Biochemist: How does a binder grip a helical surface where glutamates, lysines and an arginine crowd around a leucine, a tyrosine and a phenylalanine? The target is the HTH DNA binding domain protein from unclassified Caudoviricetes, possibly just one domain of it.

Its sequence is: MSKQTEIDKLKRRIETLVYENKFLKRENDRLVKKNERMRKKEEQRMKKAEEEEKKELAYFIKQQRTSLDLTRAELARSIGVSSSRLLNYEKGEGRLEGMKEVSEKINDFRKGKNKR

The starting nanobody is: EVQLVESGGGLVQAGGSLGLSCSASGLVDSILRMGWYRQAPGKQREFVARIAFYGGIKYADTVKGRFTISRDNAKNTVYLQMNSLKPEDTAVYYCSSLLISGRRYWGQGTLVTVSS

In silico complex, binder last:
Amino acid sequence: MSKQTEIDKLKRRIETLVYENKFLKRENDRLVKKNERMRKKEEQRMKKAEEEEKKELAYFIKQQRTSLDLTRAELARSIGVSSSRLLNYEKGEGRLEGMKEVSEKINDFRKGKNKR
Amino acid sequence: EVQLVESGGGLVQAGGSLGLSCSASGLVDSILRMGWYRQAPGKQREFVARIAFYGGIKYADTVKGRFTISRDNAKNTVYLQMNSLKPEDTAVYYCSSLLISGRRYWGQGTLVTVSS
């Protein structure tokens, strides 16, 4: 084979690779954008799910206090939290972890009272 | 710790109905939600329905209008009434509970087979 024929073959190969590279770059850009949209949707879904869990815990806290026939001040004192924090939790306001902790303390208090 | 026991699975013809139940024992005072998930062969486990003990009910879009979740207030038992069953509903159905701590427990599953 002539040296010129090998050069022509390599040039065609380069052109093919350049075209394939351009296509892959476009496809990569499309997939990156798709993934960003999917991540944003997931973040919004998780935030909405967290707010729903807070509402359920708020209702649990309020219902448990009412069933114990206690004021917020009385329950707050018994479980070692401030009255203002307990009020916020009954409104569904606060950090999810804090609301979980208070809910557990209320359960423990209720169980301890039954043992007496 | 919560133990969950499902029952009511079986073989049913398309268009038929089937009722599942799930009984909870153990730390039942700490349960925030109970619900149903399902897993068909070769697929990921998917949400079906849940009932929040201090909140509302939610359904997956694929079962809305055909399935009904309910609970017995005097017992820690939830039910899933499945109507207008389709072959696509064939799966192992798992009961799940979410506690106020955020910990989740699963039952062993019950097989539902819908034949055409």

Structural biologist: All structures and binding effects here are inferred by computation, not observed. Numbering is sequential along each chain, with no antibody scheme, and mutations are always the binder's.

Biochemist: What do I100L and S101R do in CDR3?

Structural biologist: Predicted affinity decreases sharply. Ile100 originally packs against target Leu57, Phe60, Ser103, Glu104 and Asn107, while Ser101 grazes target Lys100 and Glu104. The variant has no reliable pose, and either mutation could be responsible.

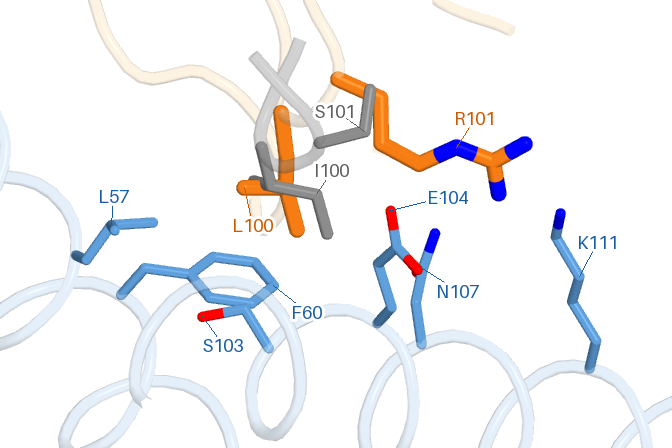
I100L and S101R near target Leu57, Phe60 and Glu104, with old side chains gray, new ones orange and target residues blue. Each close-up shows one of several predicted models, with close polar atoms joined by dashes; the text goes by what most predictions agree on, which may be fewer bonds.

Biochemist: And Y54N in CDR2?

Structural biologist: The calculation favors it, making it the running best. Tyr54 lies against target Tyr59, Phe60 and Gln63. Asn54 meets target Glu56 and Tyr59, and binder Phe53 takes over the tyrosine's contacts. The smaller residue probably makes room for its neighbor, outweighing a lost salt bridge from binder Lys58 to target Glu52.

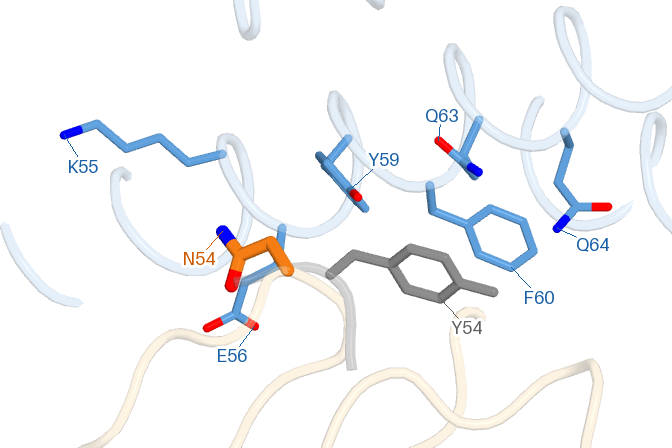
Y54N beside target Glu56, Tyr59 and Phe60.

Biochemist: What about R33I in CDR1?

Structural biologist: It is strongly disfavored by the calculation. Arg33 packs against target Glu56 and forms a salt bridge with it. Isoleucine cannot pair with a carboxylate, which may explain why no dependable pose emerges.

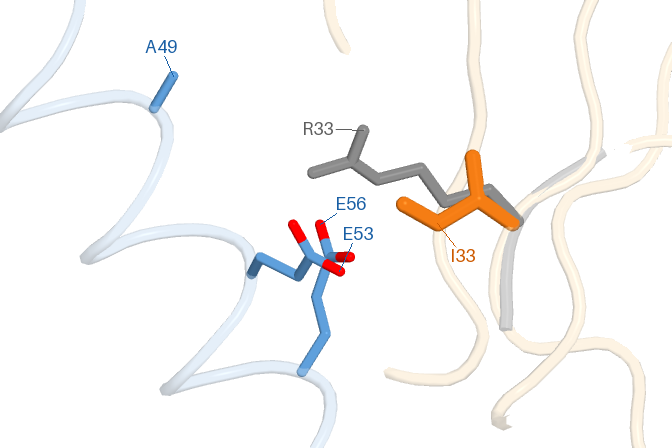
R33I laid onto the earlier pose, near target Glu53 and Glu56.

Biochemist: How do D29R and L32M fare in CDR1?

Structural biologist: Predicted affinity decreases. Asp29 hardly reaches the target, whereas Arg29 makes a backbone hydrogen bond to target Asn107 but presses against target Arg110, a likely repulsion. Met32 adds target Phe60 to leucine's contacts with Glu56 and Leu57. Binder Arg33 also loses its packing, so the cause is uncertain.

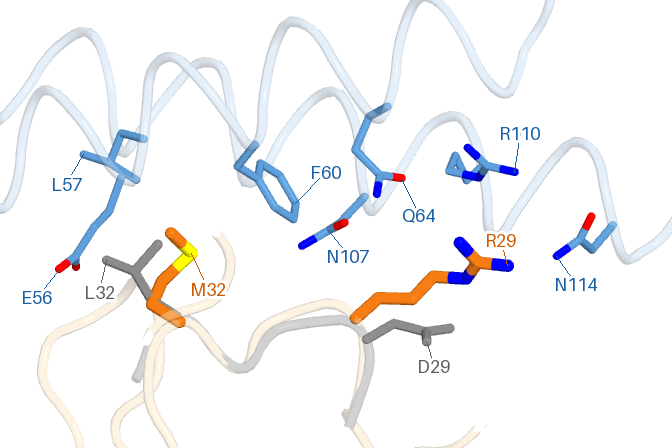
D29R and L32M near target Leu57, Phe60 and Arg110.

Biochemist: What happens with L32Y and I100N?

Structural biologist: The calculation heavily disfavors them. Tyr32 hydrogen-bonds to target Glu53, and Asn100 to target Ser103 and Asn107, but both give up target Leu57. The new polar bonds, which compete with water, probably cannot repay the lost hydrophobic packing.

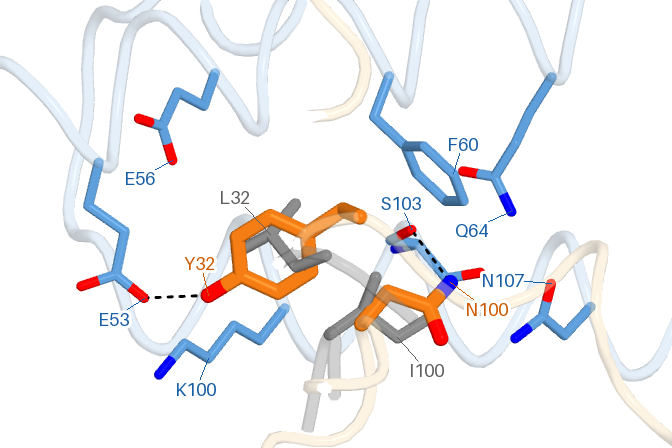
L32Y and I100N near target Glu53, Ser103 and Asn107.

Biochemist: And N54L with I100F?

Structural biologist: Predicted affinity falls steeply. Leucine removes the amide beside target Glu56 and Tyr59, and phenylalanine may crowd isoleucine's place by target Leu57 and Phe60. Without a trustworthy pose, neither explanation can be checked.

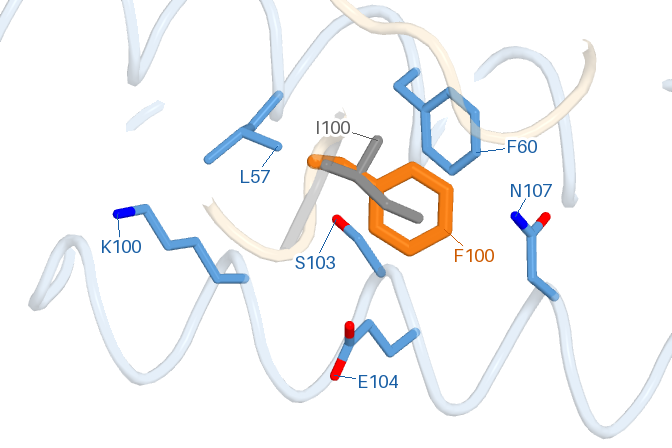
I100F laid onto the earlier pose, near target Leu57, Phe60 and Glu104.

Biochemist: What does R50L do in CDR2?

Structural biologist: It is disfavored by the calculation. Arg50 forms a salt bridge with target Glu52, whereas leucine makes no lasting contact, and binder Asn54 slips off target Glu56. Positive charge seems useful by these acids.

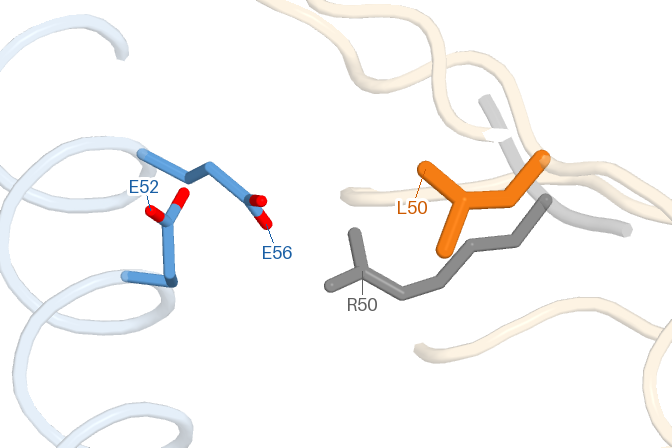
R50L near target Glu52 and Glu56.

Biochemist: How about A52D and N54D?

Structural biologist: Predicted affinity decreases greatly. Binder Ala52 and Asn54 both rest on target Glu56, so two carboxylates arrive beside a third. Repulsion is plausible, though there is no credible pose to inspect.

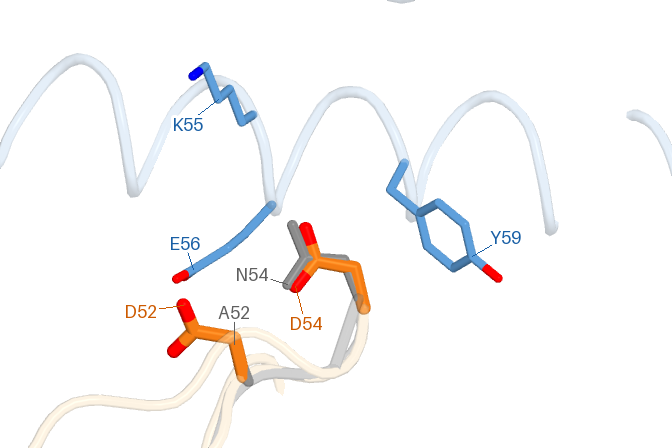
A52D and N54D laid onto the earlier pose, near target Lys55, Glu56 and Tyr59.

Biochemist: What comes of L27E in CDR1 with F53I?

Structural biologist: Predicted affinity increases, and both join Y54N in the running best. Leu27 only brushes target Lys111, while Glu27 forms a salt bridge with it. Ile53 keeps phenylalanine's packing on target Tyr59 and Phe60 and trades Gln63 for Glu56. Either mutation could supply the gain.

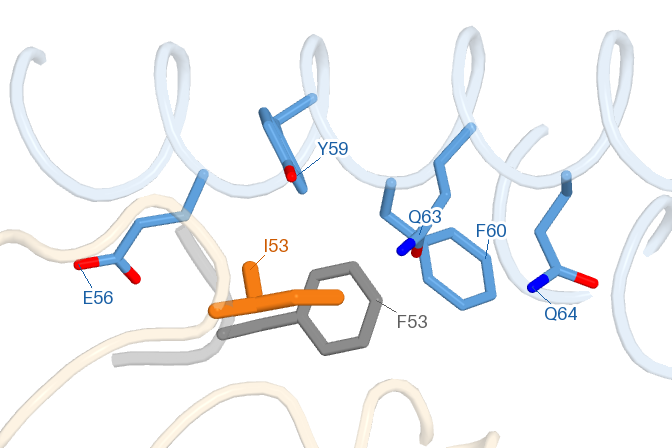
F53I beside target Glu56, Tyr59 and Phe60.

Biochemist: And R33W with I53L?

Structural biologist: The calculation strongly disfavors the pair. Trp33 scarcely meets target Glu56, so arginine's salt bridge is gone, as is the one from binder Arg50 to target Glu52. Leu53 keeps target Tyr59 and Phe60 but leaves Glu56. Lost charge pairing is the likelier cause, given R33I.

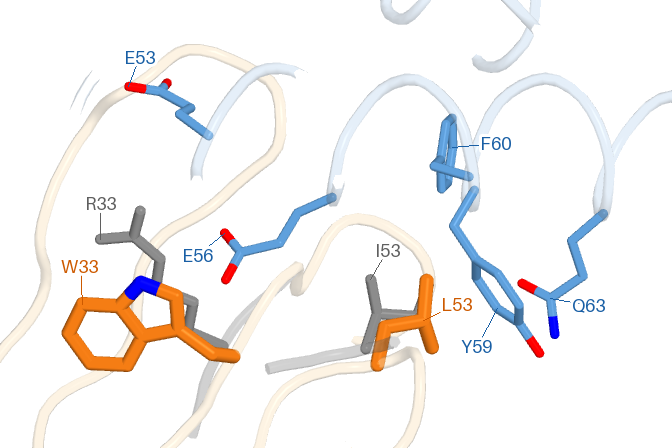
R33W and I53L near target Glu56, Tyr59 and Phe60.

Biochemist: What does S101T change?

Structural biologist: Predicted affinity is essentially unchanged, and serine stays. Threonine turns a glancing touch on target Glu104 into packing, but an extra methyl against a charged residue apparently adds little.

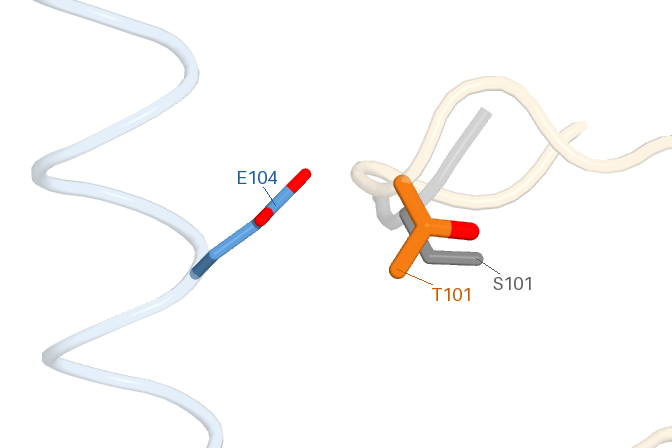
S101T beside target Glu104.

Biochemist: How do I53T and N54F fare?

Structural biologist: They are disfavored by the calculation. Thr53 loses isoleucine's hold on the target, while Phe54 covers target Tyr59, Phe60 and Gln63, as the original tyrosine does. Binder Lys58 regains its salt bridge, but binder Glu27 loses its own. The aromatic patch may be better served from position 53.

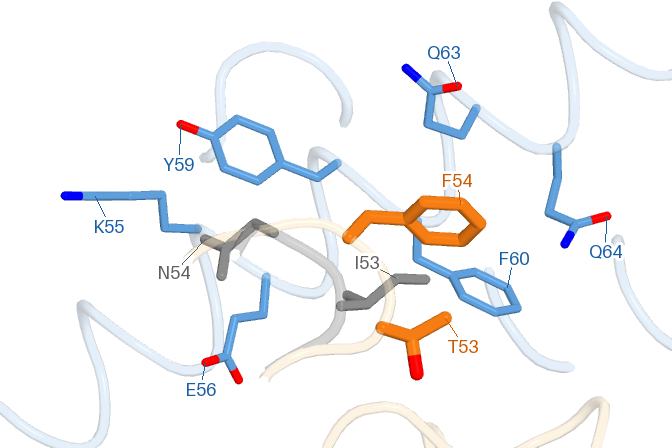
I53T and N54F near target Tyr59, Phe60 and Gln63.

Biochemist: What about S30T in CDR1 with G56T in CDR2?

Structural biologist: Predicted affinity increases, so both enter the running best. Ser30 hydrogen-bonds to target Asn107 and Arg110, yet Thr30 only skims target Phe60 and Asn107. Binder position 56 has no stable contact before or after. These contacts don't explain the gain. It may be indirect, as binder Lys58 pairs with target Glu52 and binder Leu98 packs on target Glu53, though some packing on target Glu56 is lost.

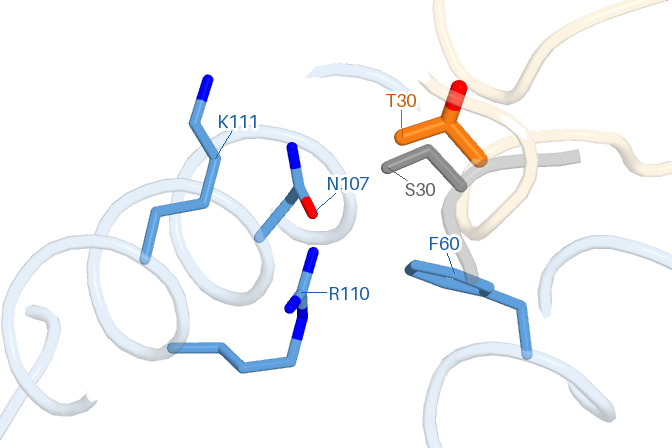
S30T near target Phe60, Asn107 and Arg110.

Biochemist: And I53Y with N54R?

Structural biologist: Predicted affinity drops markedly. Tyr53 covers target Tyr59 and Phe60, as isoleucine does. Where Asn54 touches only target Tyr59, Arg54 adds a salt bridge to target Glu52 but lies against target Lys55. That like charge may contribute, along with binder Leu98 leaving target Glu53.

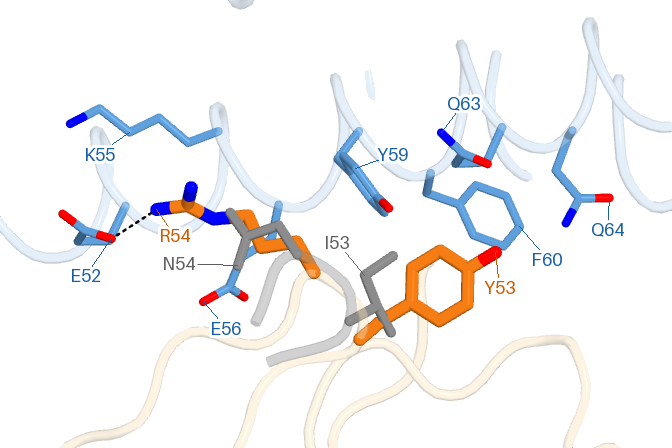
I53Y and N54R near target Glu52, Lys55, Tyr59 and Phe60.

Biochemist: What do R33H and N54V do?

Structural biologist: They are strongly disfavored by the calculation. Histidine, shorter and mostly neutral, probably cannot sustain arginine's salt bridge to target Glu56, and valine replaces the amide by target Tyr59. No convincing pose emerges, and their effects cannot be separated.

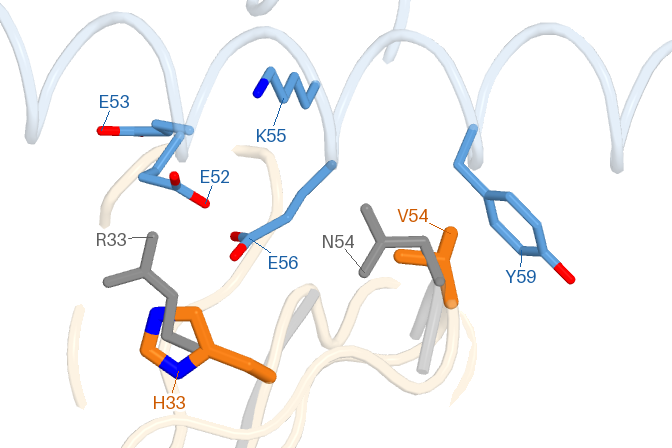
R33H and N54V laid onto the earlier pose, near target Glu56 and Tyr59.

Biochemist: How does the round with E27K and T30Y go?

Structural biologist: Predicted affinity decreases substantially. Tyr30 reaches beyond threonine, packing on target Phe60 and hydrogen-bonding to target Gln64 and Arg110. But Lys27 forfeits the salt bridge to target Lys111, binder Asp29 switches to that lysine from target Arg110, and binder Ile100 leaves target Leu57. Both charge reversal and bulk could contribute.

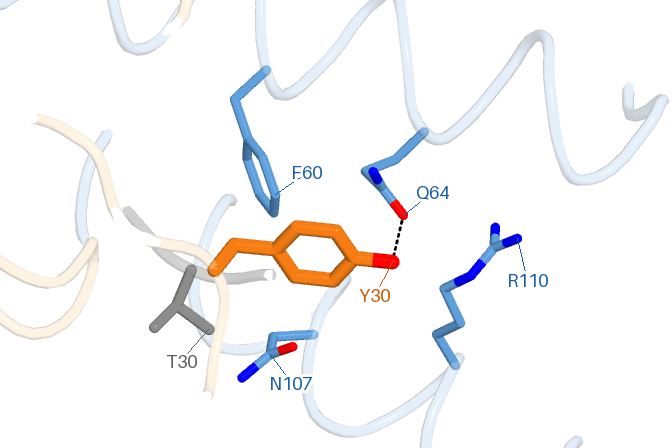
T30Y near target Phe60, Gln64 and Arg110.

Biochemist: Which design is best overall?

Structural biologist: The one carrying L27E, S30T, F53I, Y54N and G56T. It has a confidently modelled interface and far higher predicted affinity than the start.

Its sequence is: EVQLVESGGGLVQAGGSLGLSCSASGEVDTILRMGWYRQAPGKQREFVARIAINGTIKYADTVKGRFTISRDNAKNTVYLQMNSLKPEDTAVYYCSSLLISGRRYWGQGTLVTVSS

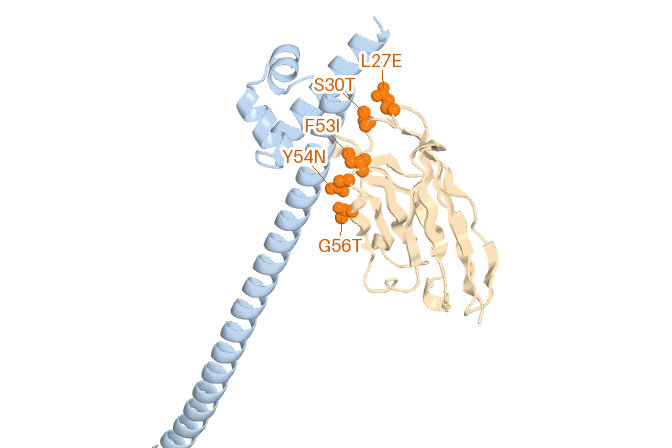
The final complex, with the target pale blue, the binder pale orange and side chains that differ from the start as orange spheres.

Biochemist: So what does this target want from a binder?

Structural biologist: The predictions favor a hydrophobic center flanked by matched charges. Binder Leu32 and Ile100 cover target Leu57, while binder Ile53 and Ile100 meet target Phe60. Beside target Tyr59, a small neutral residue such as Asn54 appears to suit, with hydrophobic packing left to position 53.

The acidic flank calls for positive side chains: binder Arg33 for target Glu56, and binder Lys58 for target Glu52. Arg50 is worth keeping too, since replacing it is disfavored in an earlier design, though it has no clear final contact. On the basic flank, binder Glu27 and Asp29 pair with target Lys111 and Arg110.

The predictions argue against removing Arg33 and, less cleanly because those mutations come in pairs, against replacing Ile100 or putting like charges together. Extra hydrogen bonds are not enough when the central packing or charge pairing is lost.